Engineer: The target is a bacterial cell division protein: MPTIRIETLIKAPIERVFDLSRSIDLHQLSTHQTNEKAIAGRLSGLIELHETVTWRARHFGIYQKLSVAITAFDRPYRFEDKMLKGAFESMEHTHLFEQQAEGTNMIDIFTFKAPLGILGWVAEKLFLTAYMTDFLKKRNETIRSVAESEQWKQFV

The starting minibinder is: MTKEEFLERVDELKERFDAIMGGELEGEIDFDMFTNEELAAYAFLNGLRYFGERYNIEELPEETQEMYAFALEVGEEKIEEIKEKRAQ

Structure prediction before any mutation:
């Protein structure tokens, strides 16, 4: 069961980074390579505890849906989402935020399991973990860019 | 095996799976017509093609090359399993 951990240092206040990370609108901008759109649940703004969102995105040549719920929320330090329905067997994403002298350390812990037993295990080993790591890093670069500029005012 | 041989094998498996699925895997896929297993198998084959194109497999560590060969076997077994289920 792969676990991806990414730390991103962002030169911005912790409350700003936290709120940008839960912006439906910013997420759609941050994932342009997959053409990701919110199609159900919360469609815009800042997602909150117990809310859901369904994403439609293109991965590996096919459009897929992913529904998640916010299952834990402690602003500005932590929130968690879990898959309700999607192409994984299971998926959890923990977002942690720590104040640093020079800004905010944003920590992403992404744990997933691909379906179909051995087929899923092979996918995890060969390409899926690397793919998801790159996806999350690109998302985080967008959050950093927006948080460190004047653009954040459009989303929070 | 070479990158070209791997990709030819993946393309053969994709063609075979498309035939099993009645030719419905081309273009925009209607997710409601297929099981999660069928969609996951298709995504697996596309993932192999995507990453197979990205690397010269013969330049990778021997263990990794063996895993690519194993992936072809696992993929073939899965699509034949799906074929048998659909023949019910």
């Amino acid at each position: 069961m792969p676990t991806i951990r990414i730390e991103t240092l962002i030169k911005a206040p912790i409350e700003r980074v936290f709120d940008l990370s839960r912006s439906i609108d910013l997420h759609q901008l941050s994932t342009h390579q997959t053409n990701e759109k919110a199609i159900a649940g919360r469609l815009s703004g800042l997602i909150e505890l117990h809310e859901t969102v369904t994403w439609r995105a293109r991965h590996f040549g096919i459009y897929q849906k992913l529904s998640v719920a916010i299952t834990a929320f402690d602003r500005p330090y932590r929130f968690e989402d879990k898959m309700l329905k999607g192409a994984f067997e299971s998926m959890e994403h923990t977002h942690l935020f720590e104040q640093q002298a020079e800004g905010t350390n944003m920590i992403d812990i992404f744990t997933f399991k691909a379906p179909l037993g051995i087929l899923g295990w092979v996918a995890e080993k060969l390409f899926l973990t690397a793919y998801m790591t790159d996806f999350l890093k690109k998302r985080n670069e967008t959050i950093r860019s927006v948080a460190e500029s004047e653009q954040w005012k459009q989303f929070v | 095996m070479t990158k070209e041989e791997f990709l030819e094998r993946v393309d053969e498996l994709k063609e075979r799976f498309d035939a099993i699925m009645g030719g419905e895997l081309e273009g925009e896929i209607d997710f409601d017509m297929f099981t999660n297993e069928e969609l996951a198998a298709y995504a697996f084959l596309n993932g192999l093609r995507y990453f197979g194109e990205r690397y010269n497999i013969e330049e990778l560590p021997e263990e990794t090359q063996e895993m690519y060969a194993f992936a072809l076997e696992v993929g073939e077994e899965k699509i034949e399993e799906i074929k048998e289920k659909r023949a019910q």

All structures and binding effects discussed here are computed, not measured in a laboratory.

Binder loop residue Ile29 rests against the target's Ile62. Would you classify the I29V mutant as affinity-enhancing, affinity-reducing or neutral?

Analyst: It is predicted to be neutral, so the starting design stays. Valine still reaches Ile62, which suggests the extra carbon of isoleucine adds little. Elsewhere, binder Phe51 picks up a contact with target Ala130.

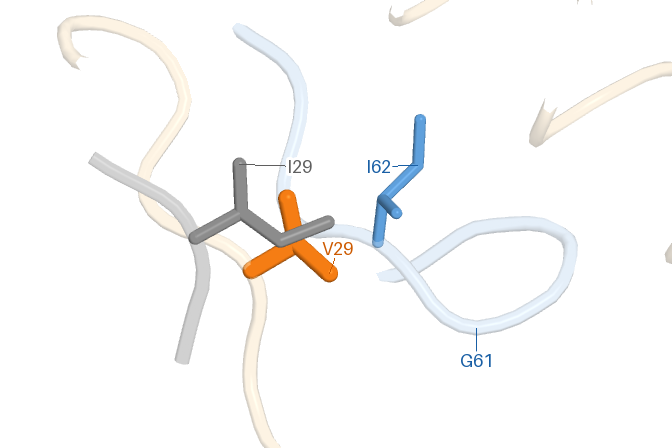
I29V beside target Gly61 and Ile62, with the old side chain in gray, the new one in orange and target residues in blue. Here and below, any dashes link polar atoms that lie close in one sampled model; the description keeps to bonds found in a majority of the models.

Engineer: Ala43, in the binder's second helix, just grazes target Phe60, Ile62 and Gln64. How would you describe the impact of A43I on binding?

Analyst: Negligible, the predictions suggest, so alanine stays. Isoleucine settles against Phe60 and Gln64, and binder Phe51 again meets target Ala130, but the fuller packing brings no evident advantage.

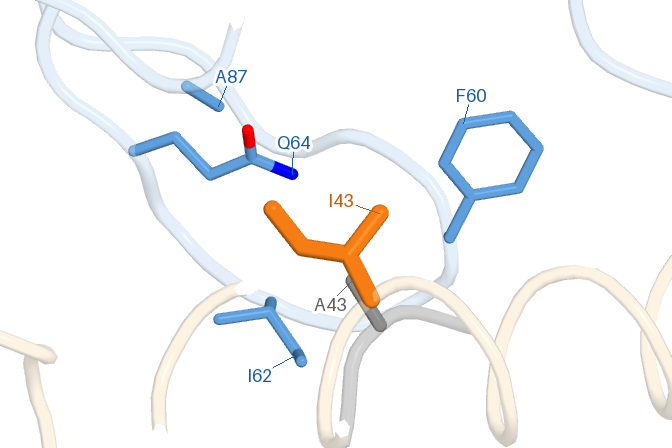
A43I with target Phe60, Ile62, Gln64 and Ala87.

Engineer: Val74, in the binder's third helix, touches target Ile118 and Leu119. Would the V74Y mutant lose grip?

Analyst: Yes, its grip is expected to loosen, and valine is kept. Tyrosine cannot be placed reliably in the model, so its contacts are unknown. A large ring with a polar tip may fit poorly against this aliphatic patch.

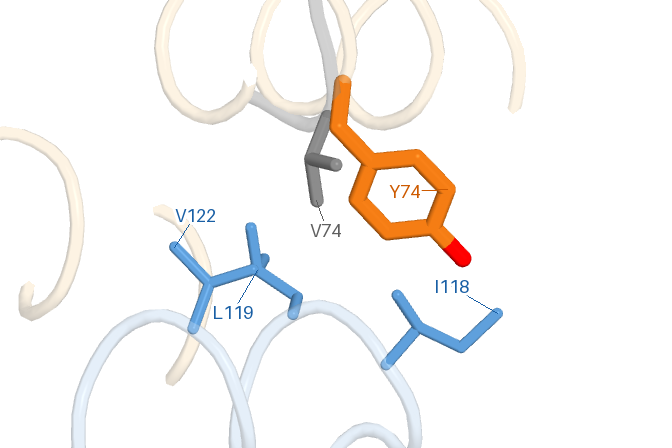
V74Y with target Ile118, Leu119 and Val122.

Engineer: Binder loop residue Phe31 lies against Gln64 on a target strand. How does F31E compare with the best design so far?

Analyst: It is predicted to outperform it by a wide margin, and the mutation is carried forward. Glutamate contacts target Tyr63 instead of Gln64. With the target's positively charged Arg56 and Lys65 nearby, an acidic side chain plausibly suits this region better than a hydrophobic ring, although no new salt bridge appears.

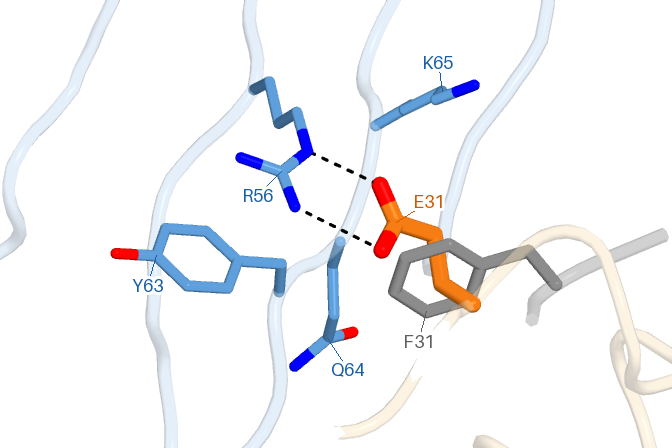
F31E with target Arg56, Tyr63, Gln64 and Lys65.

Engineer: Ala41, in the binder's second helix, has no consistent contact with the target. Do you rate A41I as positive, negative or null for affinity?

Analyst: Null, by prediction, so it is not adopted. Isoleucine only brushes target Leu119. In the binder's loop, Glu28 meets target Tyr63, Ile29 forms a backbone hydrogen bond with that tyrosine, and Asp30 pairs with target Arg56. Losses may offset these gains, as binder Glu31 leaves Tyr63 and binder Glu37 leaves target Leu116.

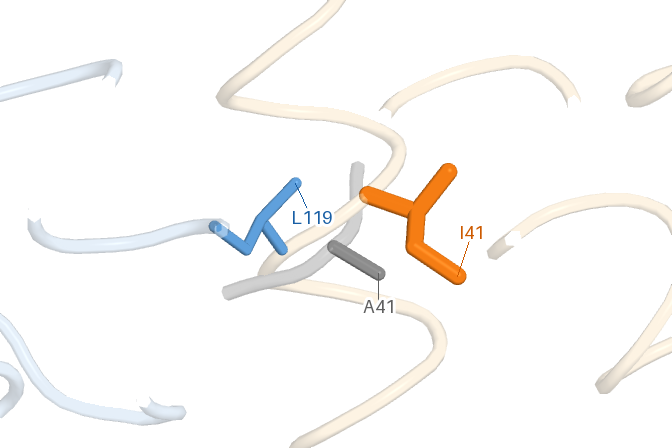
A41I with target Leu119.

Engineer: Phe44, on the same binder helix, nestles among target Leu119, Val122, Ala123 and Phe127. How would you classify F44D?

Analyst: As strongly affinity-reducing in the predictions, so phenylalanine stays. The model gives no trustworthy placement for aspartate. The likely problem is that the mutation removes a broad nonpolar surface and brings a charge to a hydrophobic patch, where shedding water is costly.

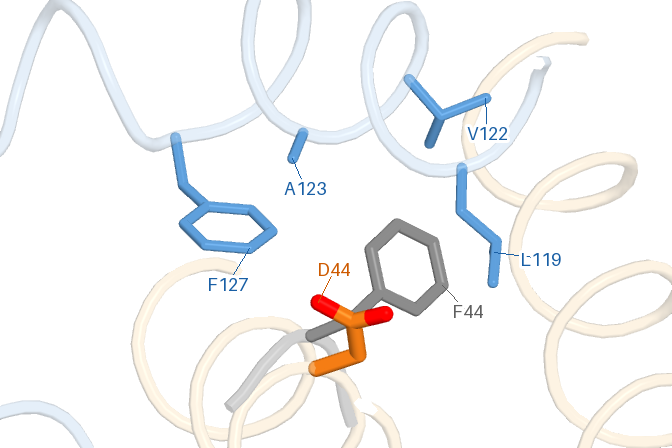
F44D with target Leu119, Val122, Ala123 and Phe127.

Engineer: Asn36, early in the binder's second helix, makes no lasting contact with the target. What impact does N36E have on binding?

Analyst: A positive one, as computed, and it joins F31E in the best design so far. Glu36 leans against target Leu116, perhaps thanks to its longer side chain. Binder Glu28 gains a salt bridge to target Arg56 and contact with target Tyr63, whose backbone now hydrogen-bonds to that of binder Ile29. Meanwhile, binder Glu31 and Met67 lose their packing against target Tyr63 and Lys125, respectively. The benefit could come from the new contact, the resettled loop or both.

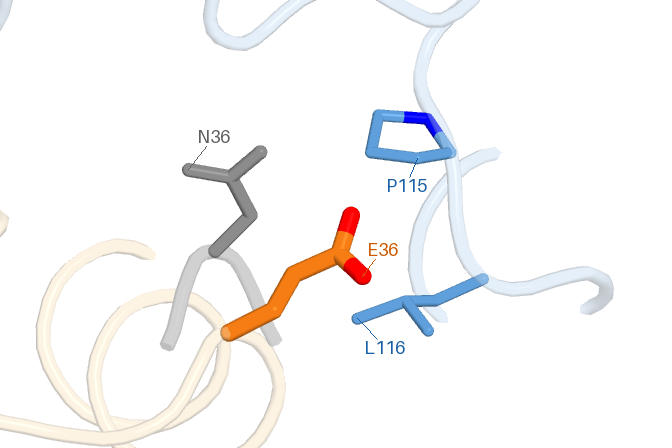
N36E with target Pro115 and Leu116.

Engineer: Met67, in the binder's third helix, sits against target Trp121 and Leu126. Would M67L loosen the binder's grip?

Analyst: No, its modelled grip stays about the same, and methionine remains. Leucine keeps both partners and also reaches target Lys125. Either nonpolar side chain seems able to cover this surface.

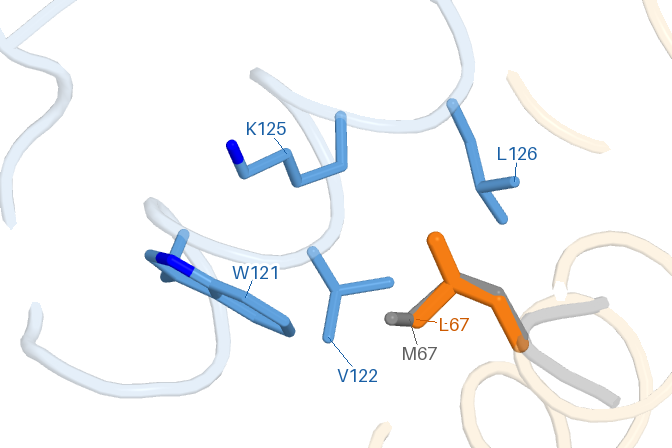
M67L with target Trp121, Val122, Lys125 and Leu126.

Engineer: Ala40, in the binder's second helix, lightly touches target Leu116 and Leu119. Evaluate A40F against the best design so far.

Analyst: It is expected to match it, so alanine stays. The ring spreads across target Pro115, Leu116, Leu119, Gly120 and Ala123. There appears to be room for it, but the contacts do not explain why so much added packing earns so little.

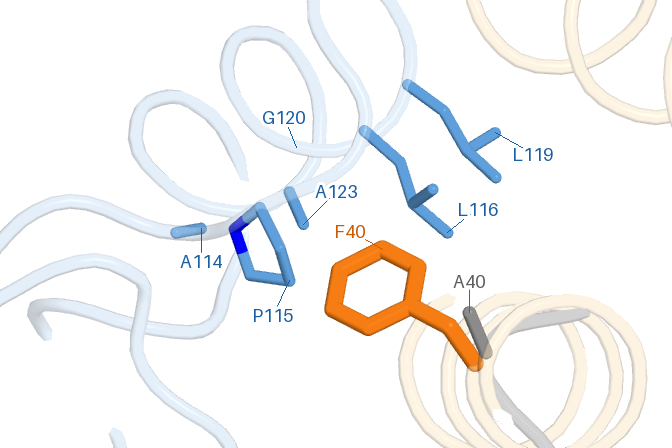
A40F with target Pro115, Leu116, Leu119, Gly120 and Ala123.

Engineer: Farther along that helix, binder Phe51 contacts target Phe127, Ala130 and Tyr131. Is F51A positive, negative or null for affinity?

Analyst: Positive, according to the predictions, and it is carried forward with F31E and N36E. Alanine touches target Leu126, while the neighboring binder Tyr50 now lies against Phe127 and Tyr131 and hydrogen-bonds to target Asp134. Binder Ala43 loses contact with target Phe60. Removing the ring probably makes way for Tyr50, which supplies a polar bond as well as aromatic packing.

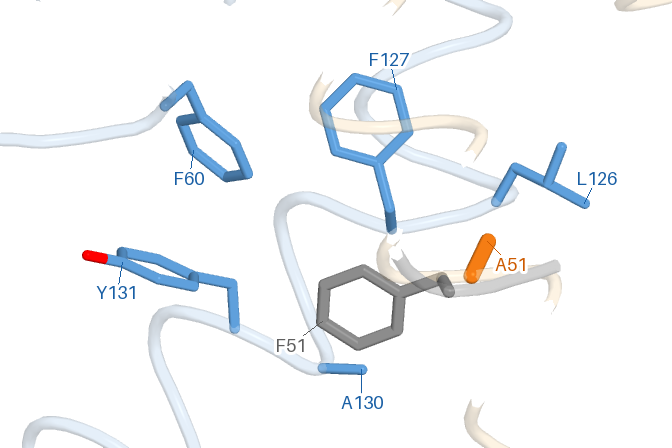
F51A with target Phe60, Leu126, Phe127, Ala130 and Tyr131.

Engineer: Leu39, also in the binder's second helix, rests on target Ile62. Is L39V affinity-enhancing, affinity-reducing or neutral?

Analyst: Its computed effect is neutral, so leucine is retained. Valine still meets Ile62, and binder Asp30 gains contact with target Tyr63. The shorter side chain appears sufficient here.

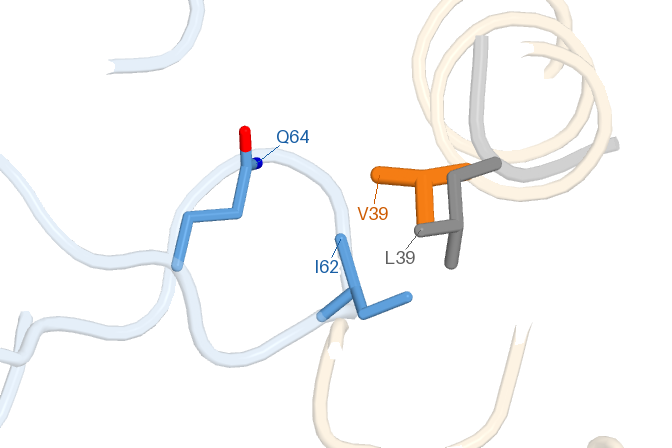
L39V with target Ile62 and Gln64.

Engineer: Back at binder Val74, which touches target Ile118 and Leu119, how would you describe the impact of V74L?

Analyst: Negligible for predicted binding, so valine stays. Leucine holds both contacts and extends to target Val122. Binder Met67 reaches target Lys125, and binder Tyr68 hydrogen-bonds to the backbone of target Leu126. In exchange, binder Tyr50 leaves target Phe127 and binder Lys78 leaves Leu119. Taken with V74Y, this suggests the site accepts a slightly larger aliphatic group more readily than a bulky, polar-tipped ring.

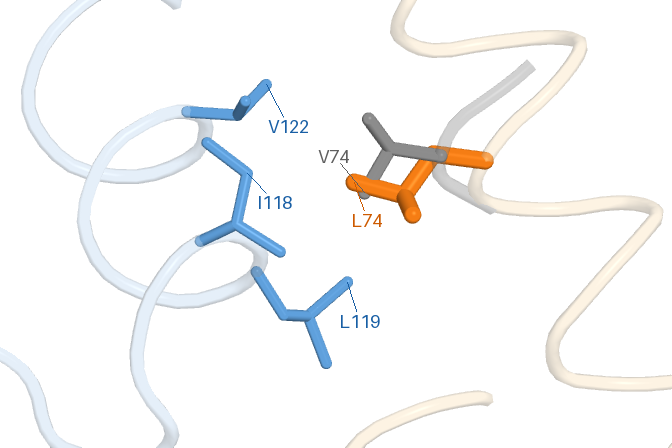
V74L with target Ile118, Leu119 and Val122.

Engineer: Binder Glu31 now lies along target Gln64 and Lys65, hydrogen-bonds to the Lys65 backbone, and pairs its own backbone with that of target Tyr63. Would the E31D mutant lose grip?

Analyst: No, its grip is predicted to hold steady, and glutamate is kept. Aspartate preserves the hydrogen bonds and the Gln64 contact, trading packing against Lys65 for a salt bridge with it. Acidic character seems to matter more here than side-chain length.

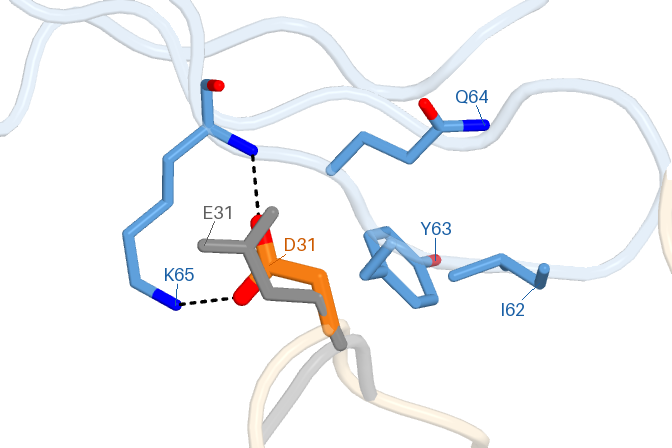
E31D with target Ile62, Tyr63, Gln64 and Lys65.

Engineer: With F51A in place, binder Met67 still touches target Trp121 and Leu126. How does M67L compare with the best design so far in this setting?

Analyst: The two come out about level in the predictions, so methionine stays. Leucine again adds target Lys125 to the existing partners. The change at binder position 51 apparently leaves this site's preferences alone.

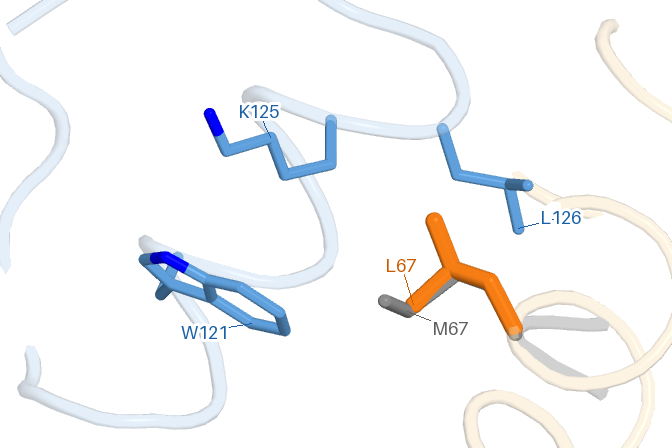
M67L with target Trp121, Lys125 and Leu126.

Engineer: Arg54, in the binder's second helix, touches target Ala130 and forms a salt bridge with target Asp134. How do you rate R54K for affinity?

Analyst: The expected effect is null, and arginine remains. Lysine reproduces both interactions, so a positive charge on a long side chain is probably enough to fill this role.

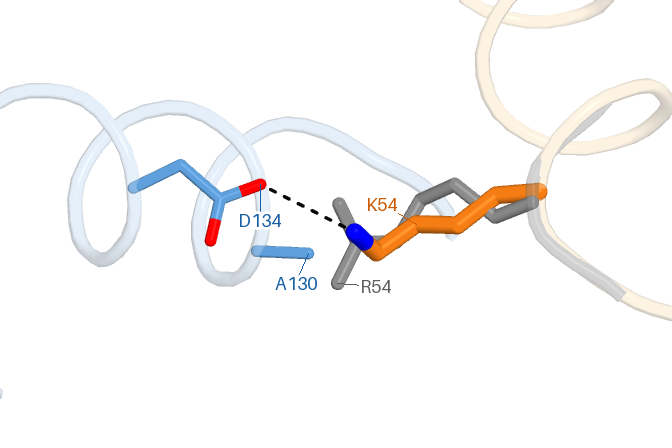
R54K with target Ala130 and Asp134.

Engineer: Returning to binder Leu39 and its contact with target Ile62, how would you classify L39Y?

Analyst: As neutral for modelled affinity, so it is not taken up. Tyrosine only skims Ile62, and binder Glu31 loses its packing against target Lys65. Close packing at position 39 therefore seems dispensable.

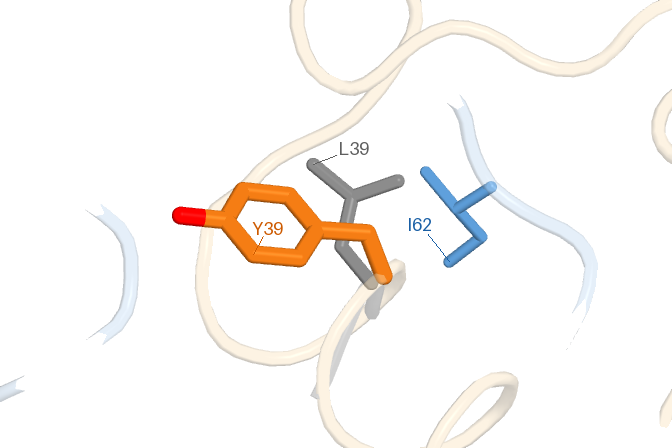
L39Y with target Ile62.

Engineer: And what is the impact of L39K, which replaces that same leucine beside target Ile62 with a charged residue?

Analyst: Negligible, as computed, so leucine stays. Lysine maintains the Ile62 contact, presumably through its hydrocarbon stem. The binder's loop swaps partners: Glu31 forms a salt bridge with target Arg56 and touches target Ile62 and Tyr63, while binder Glu28 lets go of Arg56 and Tyr63, and binder Ile29 loses its backbone bond to Tyr63. These changes may roughly cancel.

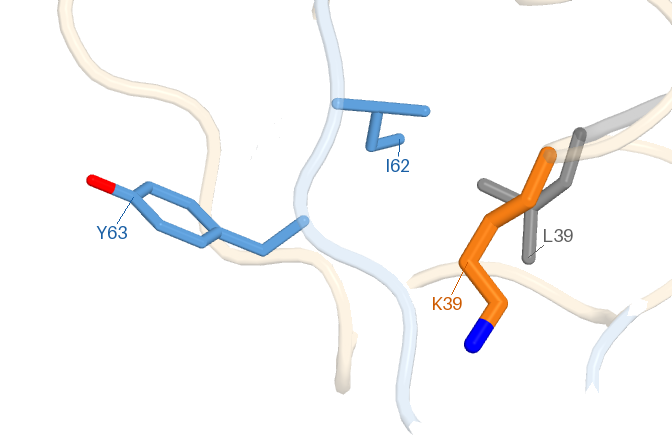
L39K with target Ile62 and Tyr63.

Engineer: Which design comes out best overall?

Analyst: The one carrying F31E, N36E and F51A. It is predicted to bind far better than the starting design, and its interface is modelled with confidence. Its sequence is: MTKEEFLERVDELKERFDAIMGGELEGEIDEDMFTEEELAAYAFLNGLRYAGERYNIEELPEETQEMYAFALEVGEEKIEEIKEKRAQ

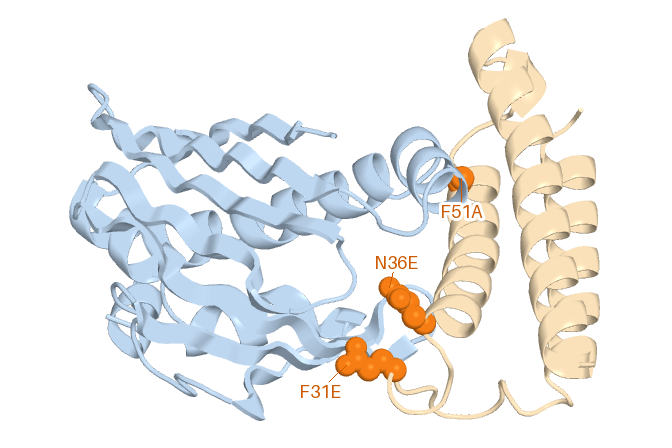
The whole final complex, with the target in pale blue, the binder in pale orange and the side chains changed by F31E, N36E and F51A as orange spheres.

Engineer: What does this target want from a binder?

Analyst: The predictions favor nonpolar cover for the target's hydrophobic stretch from Ile118 to Phe127. Binder Phe44 sits at its center, joined by Leu48, Met67, Tyr68, Phe70 and Val74. Leucine serves about equally well at binder positions 67 and 74. Beside this patch, near target Leu116, glutamate is preferred to asparagine at binder position 36.

Along the target's strands, they favor an acidic binder loop. Its Glu28 and Asp30 form salt bridges with target Arg56, while its Ile29 and Glu31 pair backbones with target Tyr63. Position 31 does well with either glutamate or aspartate. Nearby, binder Tyr42 and Asn46 engage the target from Phe60 to Ile62, although no mutant tests their importance.

Near target Tyr131 and Asp134, they favor a small residue at binder position 51, apparently leaving room for binder Tyr50. Either arginine or lysine at binder position 54 supplies the salt bridge to Asp134.

The binder choices to avoid, on these predictions, are aspartate at 44, tyrosine at 74 and phenylalanine at 31 or 51. Position 39 tolerates varied chemistry, and extra hydrophobic bulk at 40, 41 or 43 brings no clear computed gain, even where it touches more of the target.